Client: The target is an acyl-CoA thioesterase from Sphingomonadaceae, with this sequence: MTAEFAHFHSFRVRFAEVDAQAVVFNSRYLEYADIVLTEFMRAADVPILGPDSFEMHVVQANVQYRQPLRLDDAVEGWMRIDRIGRSSIAFEVELRPAGTAMASAVIVLHYVHVDLATGKSAEIPPMIRARLESCPAGR

The starting nanobody is: EVQLVESGGGLVQPGRSLTLSCAASGSTFTYVIMGWYRQAPGKQRELVAAILGEQTAYADSVKGRFTISRDNAKNSIYLQMNSLRPEDTALYYCARRLVFLGGPRYWGQGTQVTVSS

The two are predicted to dock like this:
């Protein structure tokens, strides 16, 4: 059973993010997903900076472009944790036009936790796993 | 496109202070890691300080002397540099960093800080 999506970020598409036809550049979608994930991690009280930071390295990113996002669109970033393994996490991010449940884009991010001292994959610390698992879902 | 503009550099004597500013345009940076980096002649660019919300990080060489801050209304970050030393002499860059998708992707042109008698 997968966790339900929850809302973590809202934004409006800005001029610098679009091409000459006022459509969002494909490369910006990963930036939007990164922000949504960051807001999730802040809500989960997972340290991102400093000596106790939880380090993740992306190993795969998949983007489904269903409908274009355009200049001035109001967009909601929704996400869920699809899976937490021993050292890996899969996140699913939906970019939804404000006020709808229909995603304009679906972004799946696969990460591996890395021990900064060794540079190798490592088991997700129990405290971090508890914070990720206790963060609100399905709202 | 996203643009970052640094200012506030200059020539100062050791022990004095400077405040660097970085204004961002083209996008809001409230939700991303913003940072200050520096590059001395002949050396690699190194992280000085980073900020994300209330979280901060500093290079060991500047802890206790430098403070990073953010003003979200002005879409700007600042670096307060106290007790400056000659080894702080460098070109200082503002950068935007994605948290989980890699290192700095947008850079300013830099502002020079020179600390000498």
């Amino acid at each position: 059973m997968t966790a339900e999506f929850a809302h973590f970020h809202s934004f409006r598409v800005r001029f610098a993010e679009v091409d000459a036809q006022a459509v969002v550049f494909n490369s910006r979608y990963l930036e939007y997903a990164d922000i949504v994930l960051t807001e999730f991690m802040r809500a989960a009280d997972v340290p991102i900076l400093g000596p106790d930071s939880f380090e993740m390295h992306v190993v795969q990113a998949n983007v489904q472009y269903r409908q274009p996002l355009r200049l001035d669109d109001a967009v909601e970033g929704w996400m869920r944790i699809d899976r937490i393994g021993r050292s890996s996490i899969a996140f699913e991010v939906e970019l939804r036009p404000a006020g709808t449940a229909m995603a304009s884009a679906v972004i799946v991010l696969h990460y591996v936790h890395v021990d900064l001292a060794t540079g190798k994959s490592a088991e997700i610390p129990p405290m971090i796993r508890a914070r990720l698992e206790s963060c609100p879902a399905g709202r | 496109e996203v643009q970052l503009v640094e200012s506030g550099g200059g020539l100062v004597q050791p022990g004095r202070s400077l405040t660097l500013s970085c204004a961002a345009s083209g996008s809001t940076f409230t939700y991303v890691i913003m940072g200050w980096y520096r590059q001395a002649p002949g050396k690699q660019r190194e992280l000085v300080a980073a900020i994300l919300g209330e979280q901060t990080a500093y290079a060991d060489s500047v802890k206790g002397r430098f403070t990073i801050s953010r003003d979200n209304a002005k879409n700007s970050i600042y670096l307060q540099m106290n007790s400056l030393r000659p080894e702080d002499t460098a070109l200082y860059y503002c950068a935007r960093r994605l948290v989980f998708l890699g290192g700095p992707r947008y850079w300013g042109q830099g502002t020079q800080v020179t600390v000498s008698s």

Consultant: All structures and binding effects here are computed predictions, not experimental measurements.

Client: What's the verdict on swapping the binder's Thr56 to Tyr?

Consultant: Neutral. Predicted binding is about the same, so the starting design stays the baseline. This CDR2 position only grazes the target's Leu49 and Gly50 with either side chain, so the larger ring apparently finds nothing more to grip.

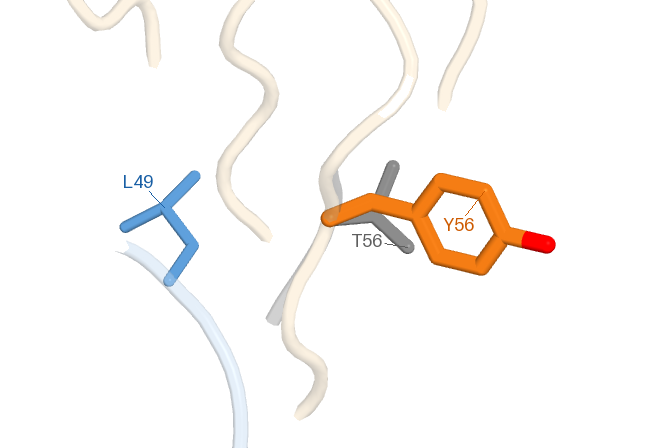
Binder Thr56 to Tyr near target Leu49, with the old side chain gray, the new one orange and target residues blue. The close-ups each come from a single predicted structure, whose polar contacts are dashed; the text goes by what most predictions agree on, which may be fewer bonds.

Client: Would Ile51 to Tyr, Gln55 to Val and Phe100 to His together be a step backward for this binder?

Consultant: Yes, predicted binding worsens, and the baseline stays. Before the swaps, Ile51 skims target Leu49, Gln55 hydrogen-bonds to the backbone of target Ile48 and Leu49, and Phe100 in CDR3 nestles among target residues including Leu37, Met41, Met56 and Tyr111. The variant cannot be placed reliably. Valine lacks glutamine's amide and histidine is more polar than phenylalanine, so either could hurt, but no swap is isolated.

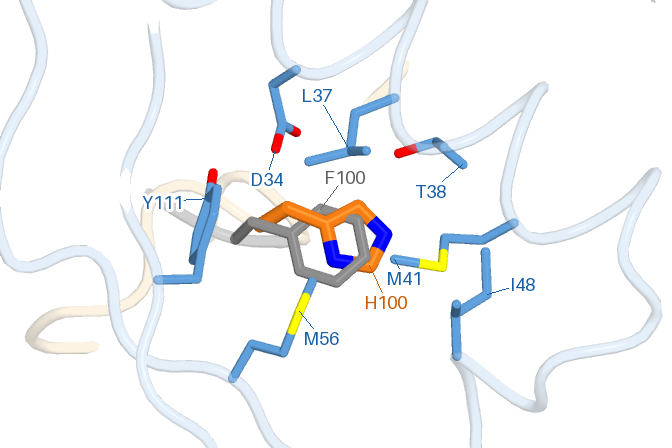
Binder Phe100 to His, with target Leu37, Met41, Met56 and Tyr111.

Client: Which way does the binder's Ile33 to Thr shift affinity?

Consultant: Downward; affinity is expected to drop, so Ile33 stays. This CDR1 residue rests against target Leu49, while the threonine variant has no dependable binding arrangement. A smaller, polar side chain probably covers that leucine poorly.

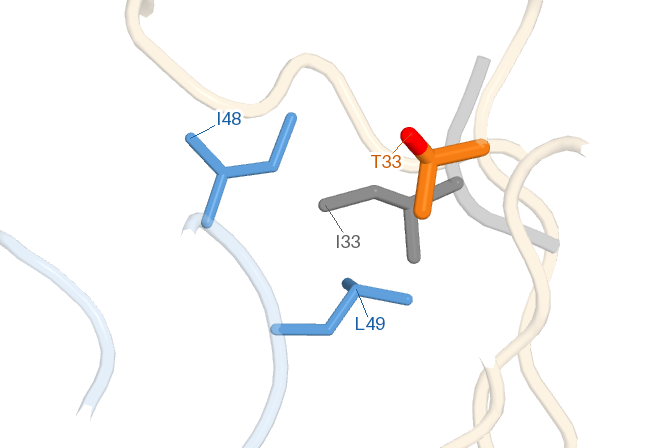
Binder Ile33 to Thr, with target Ile48 and Leu49.

Client: Should the binder's Ile51 to Val be avoided?

Consultant: Not necessarily; it is predicted to be neutral, and the baseline is unchanged. Both side chains merely brush target Leu49, suggesting a peripheral position. The binder's Gln55 stops packing against target Ile48, at no evident cost.

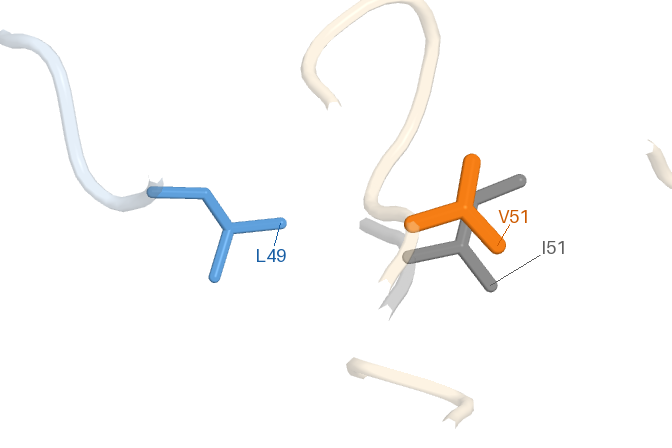
Binder Ile51 to Val, with target Leu49.

Client: True or false: a binder with Leu98 to Ile and Arg105 to Tyr binds about as well as the baseline?

Consultant: True, by prediction, and neither CDR3 swap is kept. Isoleucine lies against target Glu31 and Asp34 just as leucine does. Arg105 hardly reaches target Glu31, and tyrosine makes no lasting contact there. Some packing on target Ile35 and Ile48 disappears without changing the outcome.

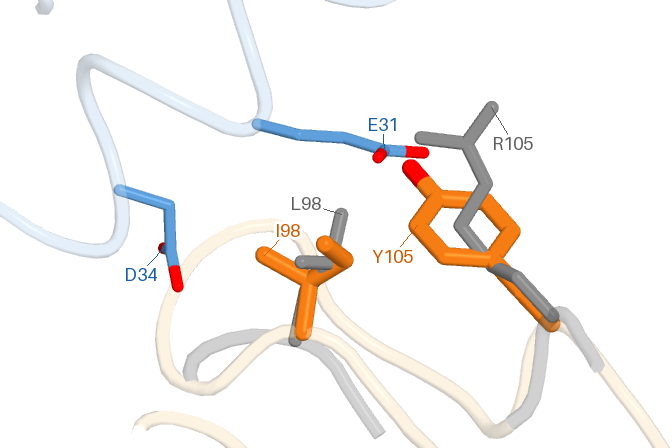
Binder Leu98 to Ile and Arg105 to Tyr, with target Glu31 and Asp34.

Client: Is the binder's Leu52 to Phe favourable or unfavourable?

Consultant: Favourable in the predictions, and it becomes the baseline. Leucine at this CDR2 position contacts target Thr38, Ile48 and Leu49; phenylalanine keeps those and reaches Arg42. The binder's Phe100 also gains target Ile48, although its Val32 loses target Ile35 and its Tyr106 loses a hydrogen bond to target Arg28. The ring's longer reach may help, at least in these surroundings.

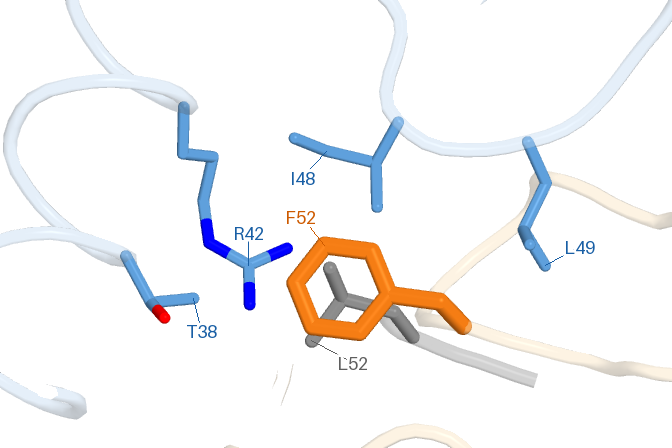
Binder Leu52 to Phe, with target Thr38, Arg42, Ile48 and Leu49.

Client: What's the verdict on Phe29 to Tyr with Tyr31 to Asn, in the binder's CDR1?

Consultant: Unfavourable, with weaker predicted binding, so the pair is dropped. Position 29 has no stable target contact either way. Tyr31 lies against target His9, Ile35 and Glu39; asparagine keeps these and adds a hydrogen bond to Glu39. The binder's Thr30 backbone gains a bond to target Arg42, while its Phe100 trades packing on target Ile48 for Asp34. These contacts don't readily explain the decline.

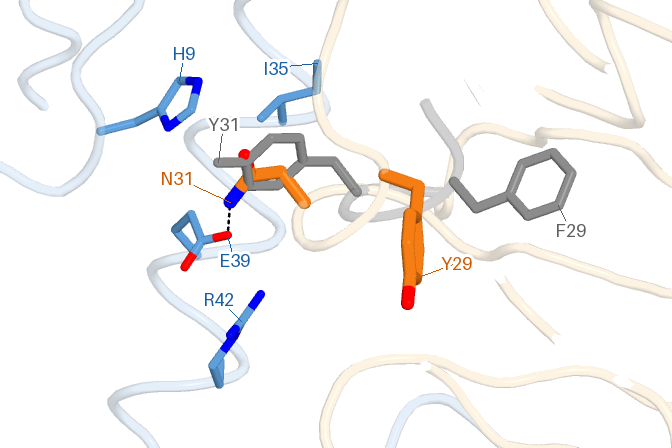
Binder Phe29 to Tyr and Tyr31 to Asn, with target His9, Ile35, Glu39 and Arg42.

Client: Would Tyr31 to Asn with Leu98 to Pro be a step backward for the binder?

Consultant: No, a predicted step forward, and both enter the baseline. Asn31 gives up target His9, keeps Ile35 and hydrogen-bonds to Glu39. Pro98 keeps target Asp34 but leaves Glu31. The binder's Thr30 and Tyr106 gain bonds to target Arg42 and Arg28 respectively, while its Leu101 loses a backbone bond to target Asp34. Proline may steady CDR3 by restricting its backbone. Since Asn31 also appears in the previous step, its companion swap seems to matter.

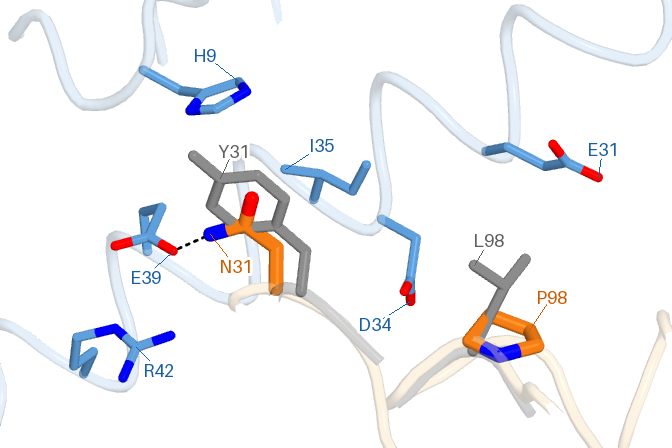
Binder Tyr31 to Asn and Leu98 to Pro, with target Glu31, Asp34, Ile35 and Glu39.

Client: Predict how the binder's Leu101 to Ile with Tyr106 to Ile shifts affinity.

Consultant: Downward; modelled affinity drops, and neither is kept. Tyr106 hydrogen-bonds to target Arg28 and Glu31, which an isoleucine side chain cannot do. Ile101 keeps target Leu30 and Asp34, regains the backbone bond to Asp34, and exchanges Val58 for Ala33 and Leu109. The whole binder shifts, losing its hydrogen bonds to target Glu39 and Arg42. Either the missing tyrosine or the altered branching at 101 could be responsible.

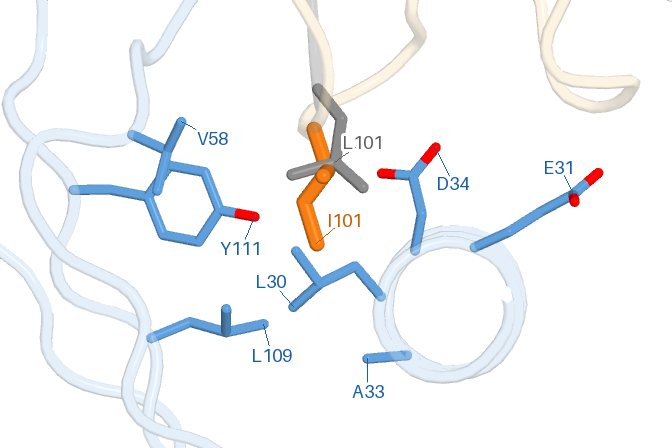
Binder Leu101 to Ile, with target Leu30, Ala33, Asp34, Val58 and Leu109.

Client: Should the binder's Gly26 to Asn with Phe100 to Val be avoided?

Consultant: Yes, predicted binding drops sharply, and the baseline stands. Gly26 in CDR1 only grazes target Arg14, whereas Phe100 sits among target Leu37, Met41, Ile48, Met56 and Tyr111. No trustworthy placement emerges for the variant. Valine is plausibly too small for that hydrophobic pocket, though replacing a flexible glycine could also contribute.

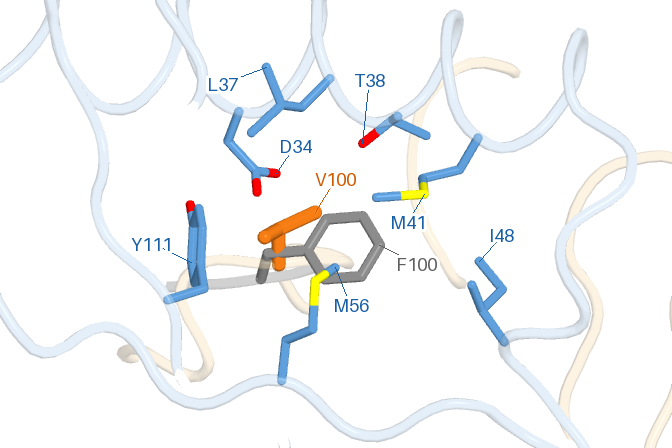
Binder Phe100 to Val, with target Leu37, Met41, Ile48, Met56 and Tyr111.

Client: True or false: a binder with Ser27 to Pro, Phe29 to Tyr and Asn31 to His roughly equals the baseline?

Consultant: False; it is predicted to bind better and becomes the baseline. Ser27 scarcely meets target Arg14, but proline packs against Arg14 and Ala16. Position 29, previously disengaged, now leans on target Arg14 and hydrogen-bonds to Glu17. His31 keeps the target Ile35 contact and Glu39 bond, adding packing against Glu39. Broader CDR1 contact seems to outweigh lost bonds to target Arg42 and Arg28. No swap earns sole credit, and Tyr29, idle earlier, may need these neighbours.

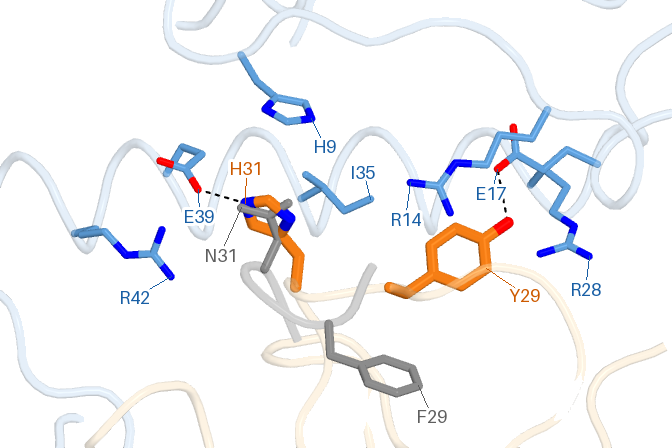
Binder Asn31 to His and Phe29 to Tyr, with target Arg14, Glu17, Ile35 and Glu39.

Client: State whether the binder's Gln55 to Met is favourable or unfavourable.

Consultant: Strongly unfavourable in the predictions, so Gln55 stays. Glutamine hydrogen-bonds to the target's loop backbone at Ile48 and Leu49; methionine only packs against those residues. The side chains are similar in length, which suggests that this loop needs a polar partner for its backbone, however greasy its side chains look.

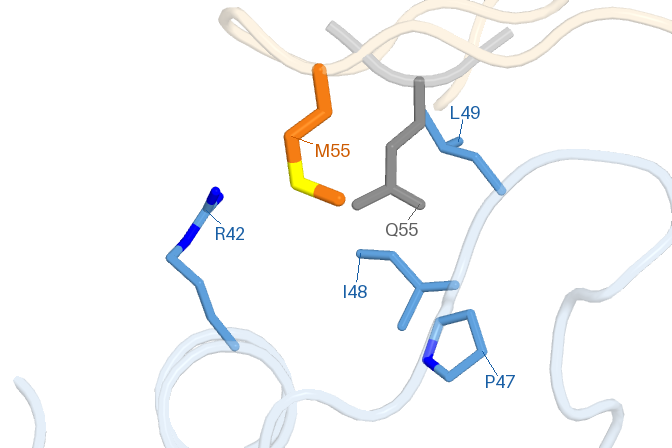
Binder Gln55 to Met, with target Pro47, Ile48 and Leu49.

Client: What's the verdict on returning the binder's Phe52 to Leu?

Consultant: Favourable: computed binding improves, and leucine rejoins the baseline. It keeps target Ile48 and Leu49 while giving up Thr38 and Arg42, and the binder's Gln55 gains packing on target Leu49. The contacts don't clearly explain the reversal. CDR1 and CDR3 now differ from the earlier comparison, so the preferred size here probably depends on the other loops.

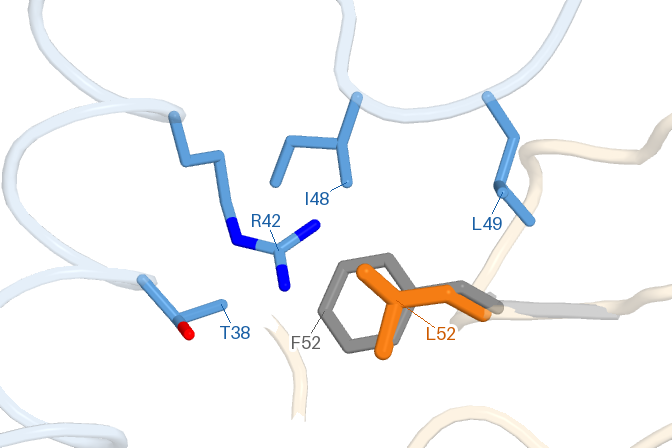
Binder Phe52 to Leu, with target Thr38, Arg42, Ile48 and Leu49.

Client: Would His31 to Asn be a step backward for this binder?

Consultant: Yes, predicted binding worsens greatly, so His31 stays. Histidine lies against the target helix at Ile35, Thr38 and Glu39 and hydrogen-bonds to Glu39; asparagine retains only Ile35. Despite some gains elsewhere, binder residues 27 to 29 lose contacts with target Arg14 and Ala16. Histidine therefore appears to support this version of CDR1 as a whole.

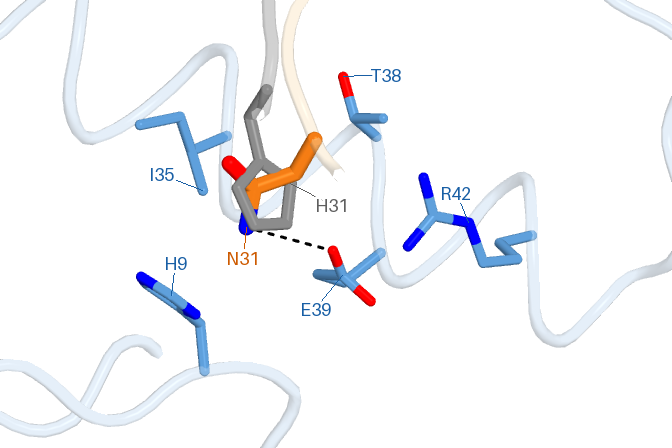
Binder His31 to Asn, with target Ile35, Thr38 and Glu39.

Client: In which direction does the binder's Gly53 to Leu move affinity?

Consultant: Upward; affinity is expected to rise, and Leu53 joins the baseline. Glycine has no persistent target contact, whereas leucine rests against target Arg42, presumably along its hydrocarbon stem. The binder's Glu54 gains a salt bridge to that arginine and its Ala57 meets target Leu49, so the benefit may spread across CDR2.

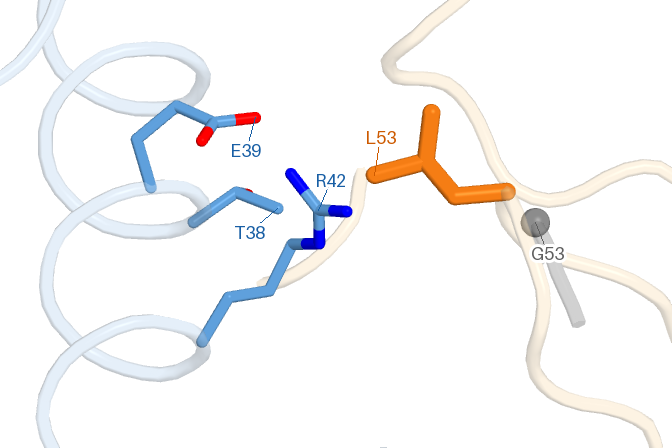
Binder Gly53 to Leu, with target Thr38, Glu39 and Arg42.

Client: Should the binder combination Thr28 to Tyr, Thr56 to Ile and Ala57 to Asp be avoided?

Consultant: Yes, predicted binding drops, and none is kept. Position 28 loses its backbone hydrogen bond to target Arg14, and neighbouring Tyr29 loses its bond to target Glu17. Position 56 still only skims target Leu49. Asp57 touches target Gly50, where alanine contacts Leu49. Disturbing CDR1 or putting a charge beside a hydrophobic loop could each explain the loss.

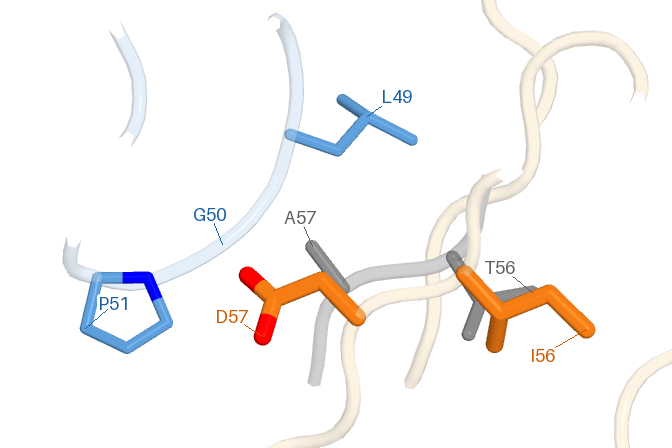
Binder Ala57 to Asp and Thr56 to Ile, with target Leu49, Gly50 and Pro51.

Client: Which design comes out best overall?

Consultant: The baseline reached with Gly53 to Leu, predicted to bind far better than the start. Relative to the start, it also carries Ser27 to Pro, Phe29 to Tyr, Tyr31 to His and Leu98 to Pro. Its sequence is: EVQLVESGGGLVQPGRSLTLSCAASGPTYTHVIMGWYRQAPGKQRELVAAILLEQTAYADSVKGRFTISRDNAKNSIYLQMNSLRPEDTALYYCARRPVFLGGPRYWGQGTQVTVSS

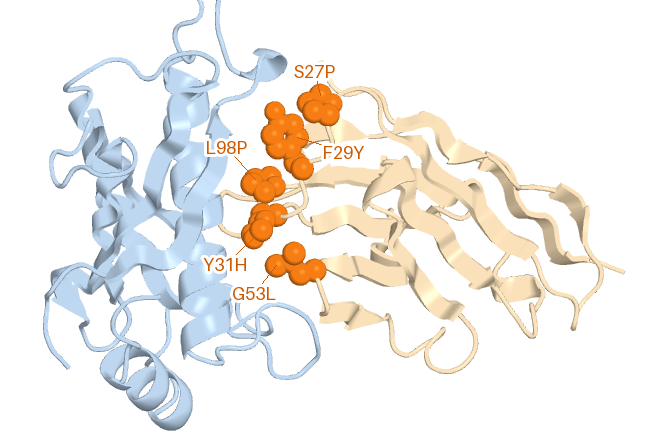
The final complex, with the target pale blue, the binder pale orange and side chains that differ from the start as orange spheres.

Client: So what does this target want from a binder?

Consultant: The predictions favour engagement by all three loops. In CDR3, that means a large hydrophobic ring, Phe100, among target Leu37, Met41, Met56 and Tyr111, with backbone bonds to target Asp34. In CDR1, they favour His31, which both packs and hydrogen-bonds at target Glu39, accompanied by Pro27, Thr28 and Tyr29 along target Arg14, Ala16 and Glu17. Around target Ile48 and Leu49, they favour nonpolar binder residues at 33, 52 and 57, plus Gln55's amide for the backbone. The binder's Leu53 and Glu54 offer target Arg42 both packing and an opposite charge.

They disfavour threonine at binder position 33, methionine at 55, and asparagine at 31 in the final CDR1. Shrinking Phe100, making it polar, removing Tyr106 or charging Ala57 also looks risky, though that evidence comes from combined swaps. Binder positions 51 and 56 seem to offer little, and the choice at 52 is worth revisiting whenever the other loops change.